A helical minibinder against a DUF4388 domain-containing protein

The surface covered by the binder was mostly helical, with a hydrophobic patch of phenylalanine, methionine and leucine side chains bordered by polar residues and loops. It belonged to a DUF4388 domain-containing protein from an Acidobacteriota bacterium, and the sequence used may represent just one domain. All structures and binding outcomes described here came from computation, and none was measured.

Target sequence: MIFNTTRDKSPQKIRTDVTFAGNLAYVSIFDAVQTIENSRMTGLLIVRSKLHLASVSFNEGTIVDAEANSHNGIKAFREIIEVNSGTFKFTNSETEFAVVISITSNMNFLFDVLTELDNERAKKQGLRNLKDEDF

Starting binder, 82 residues: EELNPAELRQLKSRARFQLRFVKQNVRDPEKRARYARRIEAALARLNSEDVTQEDLETARREFRKLLRRVKRVQKREAAAAQ

Backbone model:
């Protein structure tokens, strides 16, 4: 939860500024990550869909953590990258996040995640075909 | 076979990512061009007005194949640079 700038004693000290936002039907998570990386942003990419409220943490453009549905780290990111509807927004943070996903290249990380997801899809198709052999 | 519009859009986004990855990470110009052309051809098929769910599955298999090939080439190129 981002602190709300409700009208209280020191609203100017709490920053919830949205740097950029998009609709996932037109602008993908891949594009958002590229934008954050290119500008070396530190902050939180918040993804809101019908079934998910999720986030990806960045330190100087590099993915360092993710959270979704009580999962964190790589498992959460794998869920987030498959989200294809809803919105996202990115909010800057003055403080860096703890490194849970330890990588040096977002592009290679995304590439590896896609590889794993493809392998899982192929395995499910193979297992299903074997179990459905009847007359 | 019912076409899933959300799946189609996500697959197109994946294709654009893989195309960018190839352009940035494959040093051999002939392989870079070949892989880019194959991704572009599959993406063009996905953009056609008569796209079918079978076309999506064909494209997904192509993108998986290309992803594995690009990974192998990248490893070879990294090893050759040492």
């Amino acid at each position: 939860m981002i602190f709300n700038t409700t009208r209280d004693k020191s609203p100017q000290k709490i920053r919830t500024d949205v740097t950029f936002a998009g609709n996932l039907a037109y602008v993908s998570i891949f594009d958002a990550v590229q934008t954050i990386e290119n500008s070396r942003m530190t902050g939180l990419l918040i993804v809101r869909s019908k079934l998910h409220l999720a986030s990806v943490s960045f330190n100087e453009g590099t993915i360092v953590d993710a959270e979704a549905n009580s999962h964190n780290g790589i498992k959460a990111f794998r869920e987030i990258i498959e989200v294809n509807s809803g919105t996202f927004k990115f909010t800057n943070s003055e403080t860096e996040f703890a490194v849970v996903i330890s990588i040096t290249s977002n592009m290679n990380f995304l590439f590896d995640v896609l590889t794993e997801l493809d392998n899982e899809r192929a395995k499910k198709q193979g297992l299903r075909n074997l179990k459905d052999e009847d007359f | 076979e019912e076409l899933n519009p959300a799946e189609l859009r996500q697959l197109k986004s994946r294709a654009r990512f893989q195309l960018r990855f190839v352009k940035q990470n494959v040093r051999d110009p002939e392989k870079r061009a070949r892989y880019a052309r194959r991704i572009e051809a599959a993406l063009a098929r996905l953009n056609s007005e008569d796209v079918t769910q079978e076309d999506l599955e064909t494209a997904r298999r192509e993108f998986r194949k290309l992803l594995r090939r690009v990974k192998r080439v990248q490893k070879r190129e990294a090893a050759a640079a040492q």

The starting binder met the target with its first and third helices. The first laid F17 and F21 against the patch formed by target F30, M107, L110, F111 and L114, while the third approached F111 with L67, V70 and K71. Each round tested one or two substitutions on the template, meaning the best design up to that point. Substitutions always refer to the binder.

Round 1 combined N25Q in the first helix with L67M in the third, and scoring the pair suggested better binding to the target. N25 had made no stable contact, whereas the longer glutamine just reached target N108. L67 had rested on target F111, L114 and T115, but methionine kept only F111. Elsewhere, binder R9 gained a hydrogen bond to the backbone of target A25, and binder R64 settled against target A122. The contacts gave no clear cause, and neither substitution could be credited alone. Both entered the template.

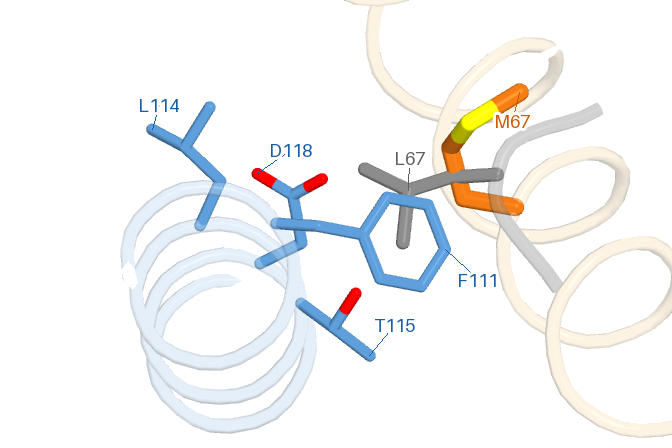
L67M with target F111, L114, T115 and D118, showing the old side chain in gray, the new one in orange and target residues in blue. These views use one predicted model apiece and draw its polar contacts as dashes; only those that persist from model to model count as bonds in the text.

Round 2 tried K71W in the third helix, and in simulations of the complex the variant was predicted to bind less favorably than the template. The lysine had lain against target F111 and formed a salt bridge with D112. Tryptophan kept the F111 contact but offered D112 only a neutral hydrogen bond, and the bonds from binder R64 and Q74 to target N119 and N108 disappeared. A flexible, positively charged side chain probably suited this edge of the patch better than a bulky ring.

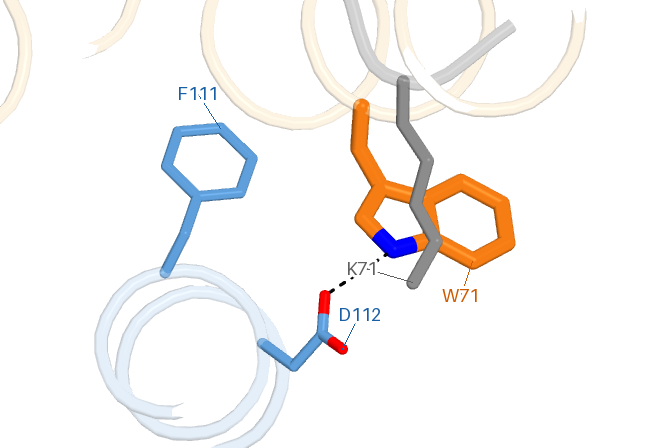
K71W beside target F111 and D112.

Round 3 paired F21A in the first helix with E57D in the third, and together they were predicted to weaken the interaction greatly. F21 had covered target M107, N108 and F111, of which alanine reached only M107. E57 had only grazed target Q125 in this template, and the shorter aspartate made no lasting contact. Removing a ring from the hydrophobic patch seemed the likelier cause, although this round could not separate the two substitutions.

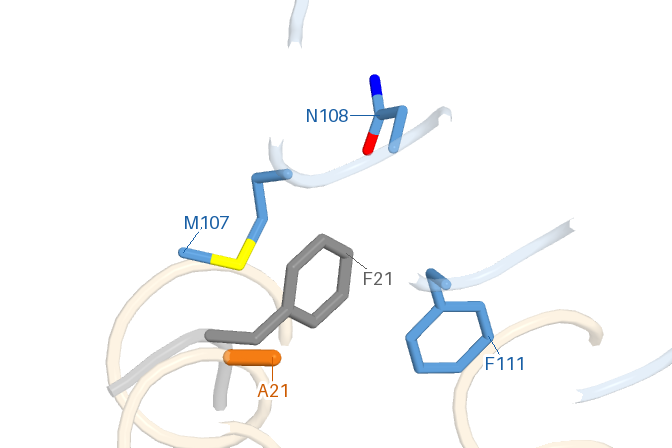
F21A with target M107, N108 and F111.

Round 4 introduced R14Y in the first helix, which in silico lowered affinity for the target sharply. The arginine had done two jobs, resting against target F30 and L114 while forming a salt bridge with D118. Tyrosine retained only L114. Binder R64 picked up a salt bridge to D118, but it lost its bond to target N119, and binder R9 lost its bond to the target backbone. An uncharged ring apparently could not replace arginine's combination of reach and charge.

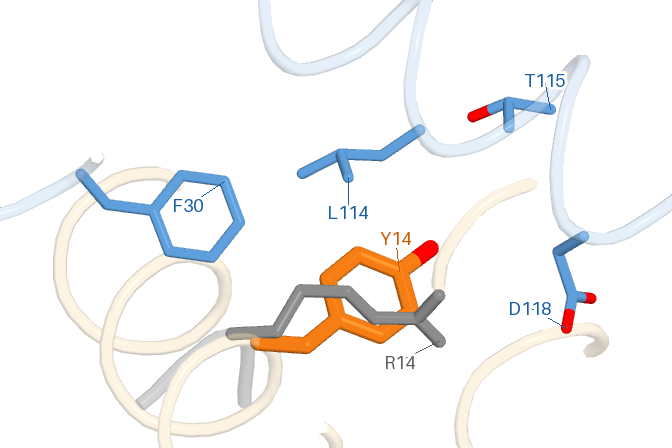
R14Y among target F30, L114, T115 and D118.

Round 5 assessed R14M with R20L, both in the first helix, and the binder fell far short of the template in predicted binding. Methionine touched target L114 but gave up F30 and the D118 salt bridge, which again passed to binder R64. Leucine at position 20 exchanged a hydrogen bond with target Q34 for contact with M107. Both substitutions traded a polar interaction for a purely hydrophobic side chain, and their shares of the loss were unknown.

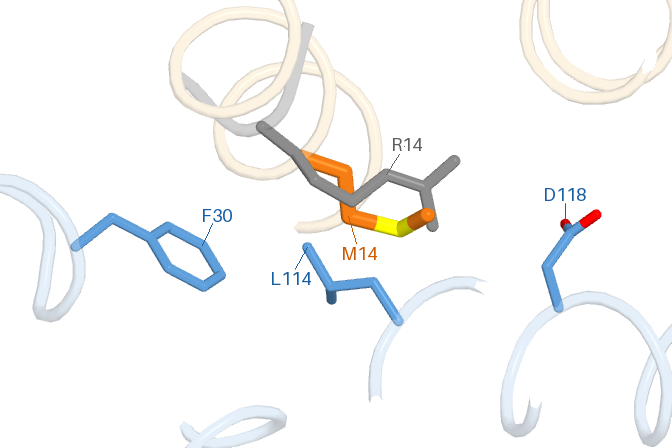
R14M with target F30, L114 and D118.

Round 6 made Q10N and Q25Y in the first helix, and scoring them suggested much poorer binding. Q10 had hydrogen-bonded to the backbone of target I81, E82 and V83, where a helix gives way to a loop, and had leaned on E82 and N84. Asparagine, one carbon shorter, kept only the N84 contact. Tyrosine at position 25 lay against target M107 in place of glutamine's faint touch on N108. The lost reach at position 10 was a plausible cause, though the tyrosine may have contributed.

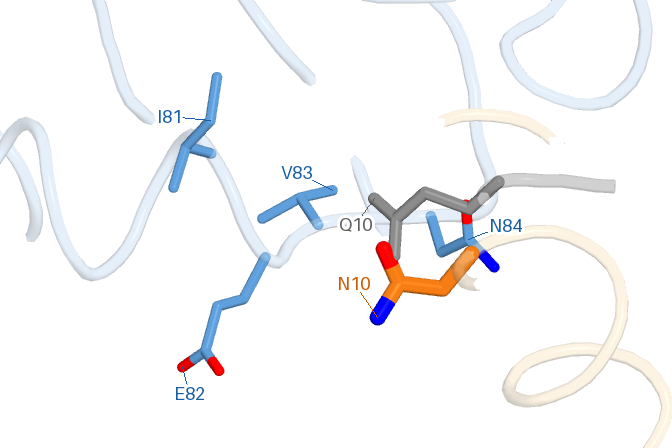
Q10N beside target I81, E82, V83 and N84.

Round 7 tested F21H, and in simulations the variant's computed binding was far less favorable than the template's. Histidine still touched target M107 and F111, and it turned the contact with N108 into a hydrogen bond. The partners therefore stayed the same, but the ring was smaller and more polar, and burying such a ring means stripping away its water. Together with the alanine variant, this suggested that position 21 needed a large hydrophobic face.

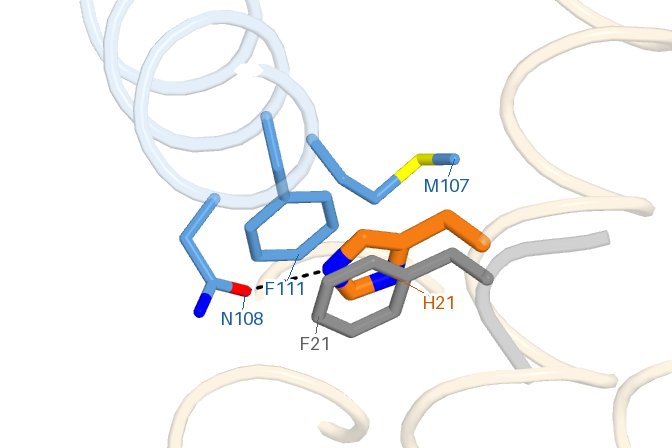
F21H with target M107, N108 and F111.

Round 8 brought in Q10H, which was predicted to strengthen the interaction with the target. Of glutamine's backbone hydrogen bonds, histidine kept only the one to target I81. It stayed against E82 and N84, however, and also reached F30, while binder Q24 came to rest on target M107. A ring able to hydrogen-bond and also lie against nonpolar surface may have suited this boundary between loop and patch. Q10H was carried into the template.

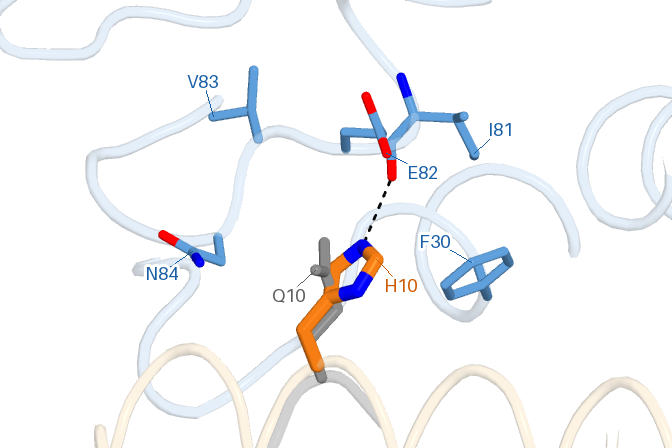
Q10H with target F30, I81, E82, V83 and N84.

Round 9 tried A6N near the start of the first helix, and in silico it left affinity about the same. Alanine and asparagine both sat against target N84, and the added amide found no hydrogen bond to the target. The template kept A6.

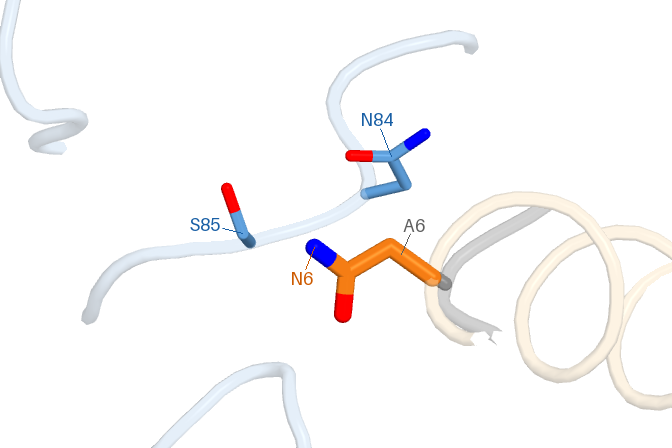
A6N beside target N84 and S85.

Round 10 assessed Q18Y in the first helix, and the binder performed much like the template in predicted binding. Q18 had lacked any consistent contact, whereas tyrosine lay against target F111 and L114 and hydrogen-bonded to D118. Meanwhile binder R64 lost its bond to target N119. That loss may have offset the gains, but the contacts did not fully explain why so promising a fit brought no benefit. Q18 stayed.

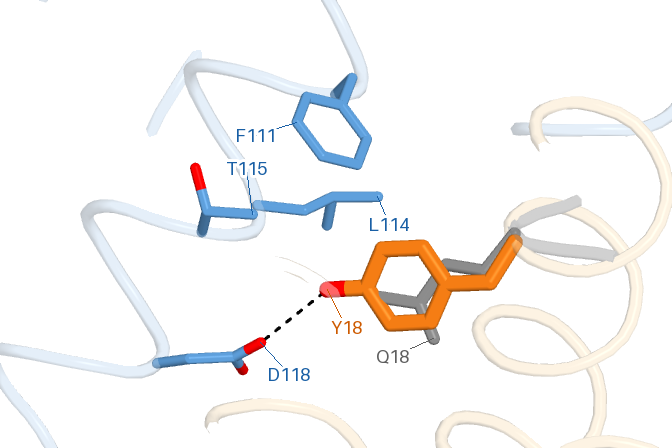
Q18Y with target F111, L114, T115 and D118.

Round 11 returned to position 6 with A6V, and scoring it suggested poorer binding. Valine touched target N84 just as alanine had, and the only contact lost was a distant salt bridge between binder E57 and target R121. The local contacts offered no explanation. Valine's branching close to the backbone is unfavorable in helices, which might have mattered here.

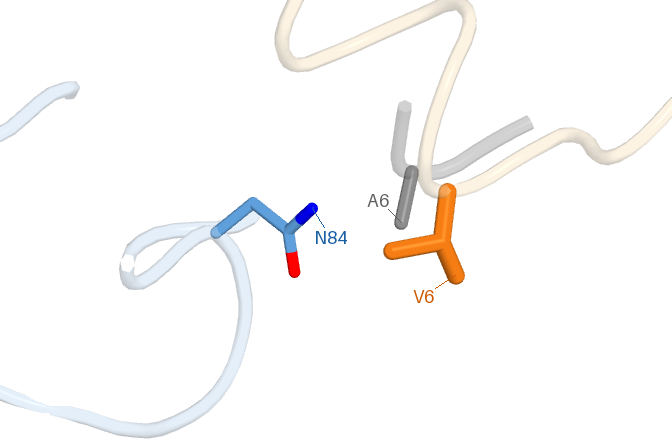
A6V beside target N84.

Round 12 combined the reversions H10Q and Q25N, and the simulated variant was predicted to bind less favorably than the template. Glutamine at position 10 restored the backbone hydrogen bonds to target E82 and V83 but left F30. At position 25, a marginal contact with target M107 and N108 shrank to M107 alone. The result agreed with the earlier preference for histidine, without establishing what position 25 contributed.

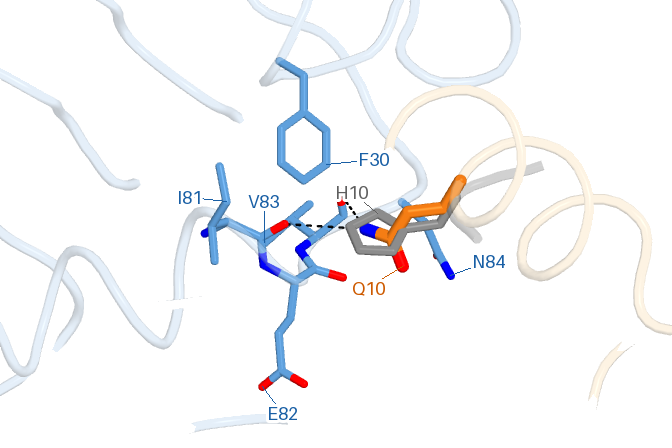
H10Q with target F30, I81, E82, V83 and N84.

Round 13 made F17L in the first helix, which was predicted to weaken the interaction severely. F17 had sat in the middle of the patch, touching target F30, M107, L110, F111 and L114. Leucine no longer reached L110 or L114, and binder H10, Q24 and V70 each lost a contact too. Hydrophobicity alone was evidently insufficient, and the broad aromatic ring was probably needed to fill the site and seat its neighbors.

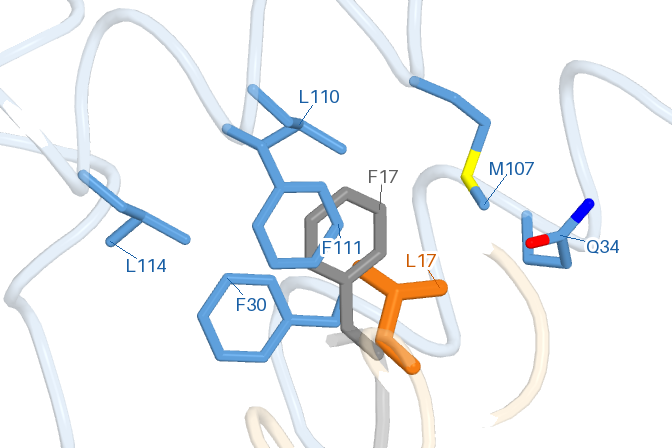
F17L among target F30, Q34, M107, L110, F111 and L114.

Round 14 placed N4D in the loop before the first helix, and in silico it made no real difference to affinity. Neither side chain held a contact with the target, so the new negative charge had no evident partner to attract or repel. The substitution was not kept.

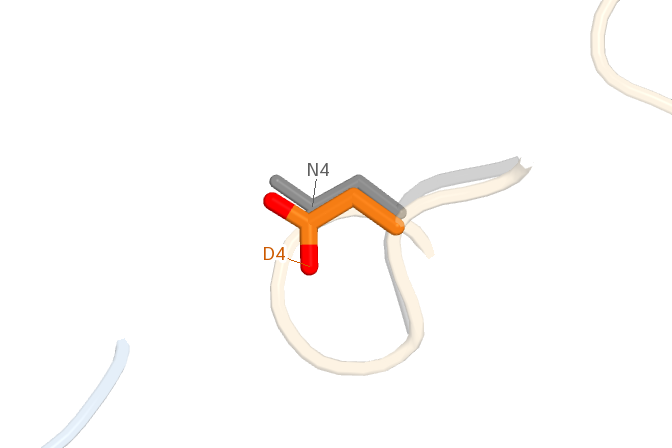
N4D, with no target residue near enough to be drawn.

Round 15 assessed E57S in the third helix, and predicted binding was on a par with the template. The glutamate had formed a salt bridge with target R121, while serine had no persistent contact. This peripheral charge pair seemed to contribute little, as is common where water competes for both partners, so its loss was an unlikely explanation for the A6V result. The template retained E57.

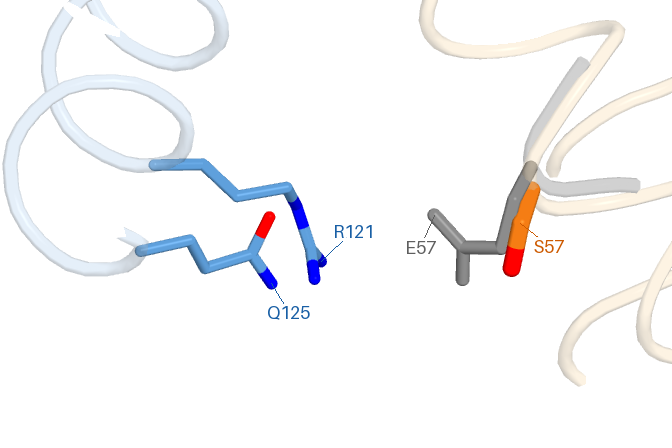
E57S with target R121 and Q125.

Round 16 tried R14N, and scoring it suggested poorer binding to the target. Asparagine preserved the contacts with target F30 and L114 but lost the D118 salt bridge. Binder H10 also let go of target F30 and I81, and binder A6 left N84. Every replacement at position 14 had removed that residue's salt bridge, which pointed to the charge as important. Keeping F30 may have been why asparagine cost less than tyrosine had.

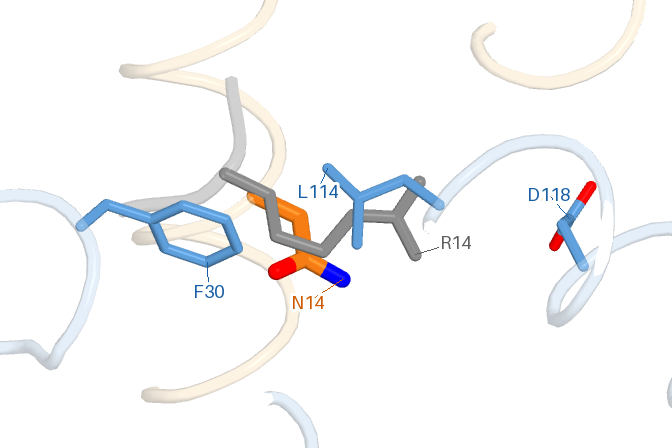
R14N with target F30, L114 and D118.

Round 17 tested R68S in the third helix, and in simulations the variant was predicted to bind about as favorably as the template. The arginine had only brushed target T115 and N119, and serine touched neither reliably. Binder H10 lost its contact with target F30 at no apparent cost, a caution against attributing the benefit of histidine to that contact alone. R68S was not adopted.

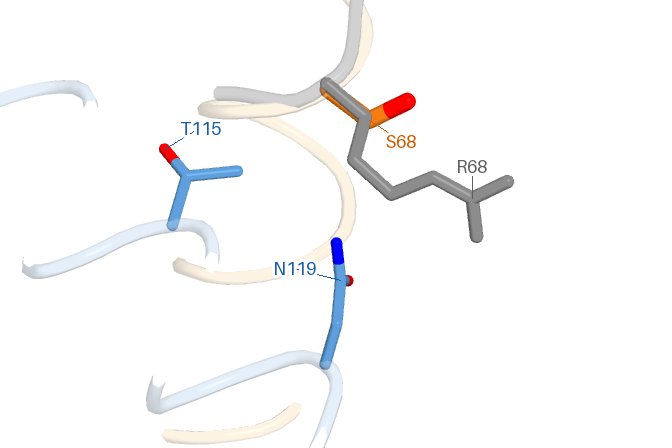
R68S beside target T115 and N119.

The best design overall was the template from round 8, carrying Q10H, N25Q and L67M. Its predicted binding was far better than that of the starting binder, and its interface was modelled with confidence.

Final binder: EELNPAELRHLKSRARFQLRFVKQQVRDPEKRARYARRIEAALARLNSEDVTQEDLETARREFRKLMRRVKRVQKREAAAAQ

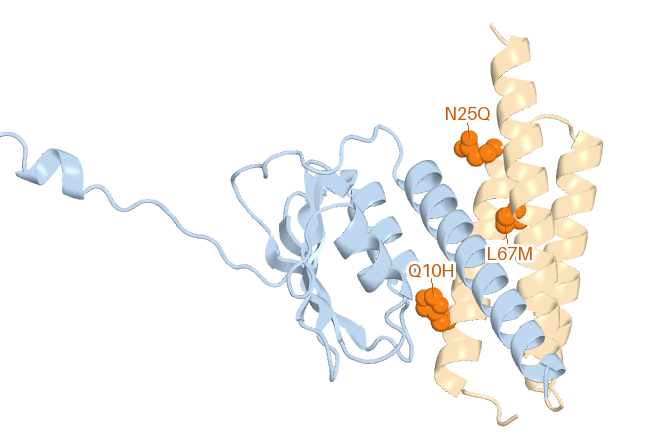
The whole final complex, with the target in pale blue, the binder in pale orange and side chains that differ from the start as orange spheres.

Against this target, the predictions favored large hydrophobic rings at binder positions 17 and 21, covering the target patch of F30, M107, L110, F111 and L114. Around that center they favored long, positively charged side chains, with R14 paired to target D118 and K71 to target D112. Histidine was the preferred residue at position 10, where it bonded to the backbone of target I81. Q25 and M67 were supported only as a pair, and the value of binder R20's bond to target Q34 was never tested alone.

The predictions argued against shrinking either phenylalanine, making position 21 polar, putting neutral residues at position 14, or using tryptophan at 71 or valine at 6. Positions 4, 18, 57 and 68 tolerated the single substitutions tried without gaining from them. Extra contacts did not reliably improve computed binding, and the models favored keeping the aromatic center filled and the neighboring acidic residues of the target paired.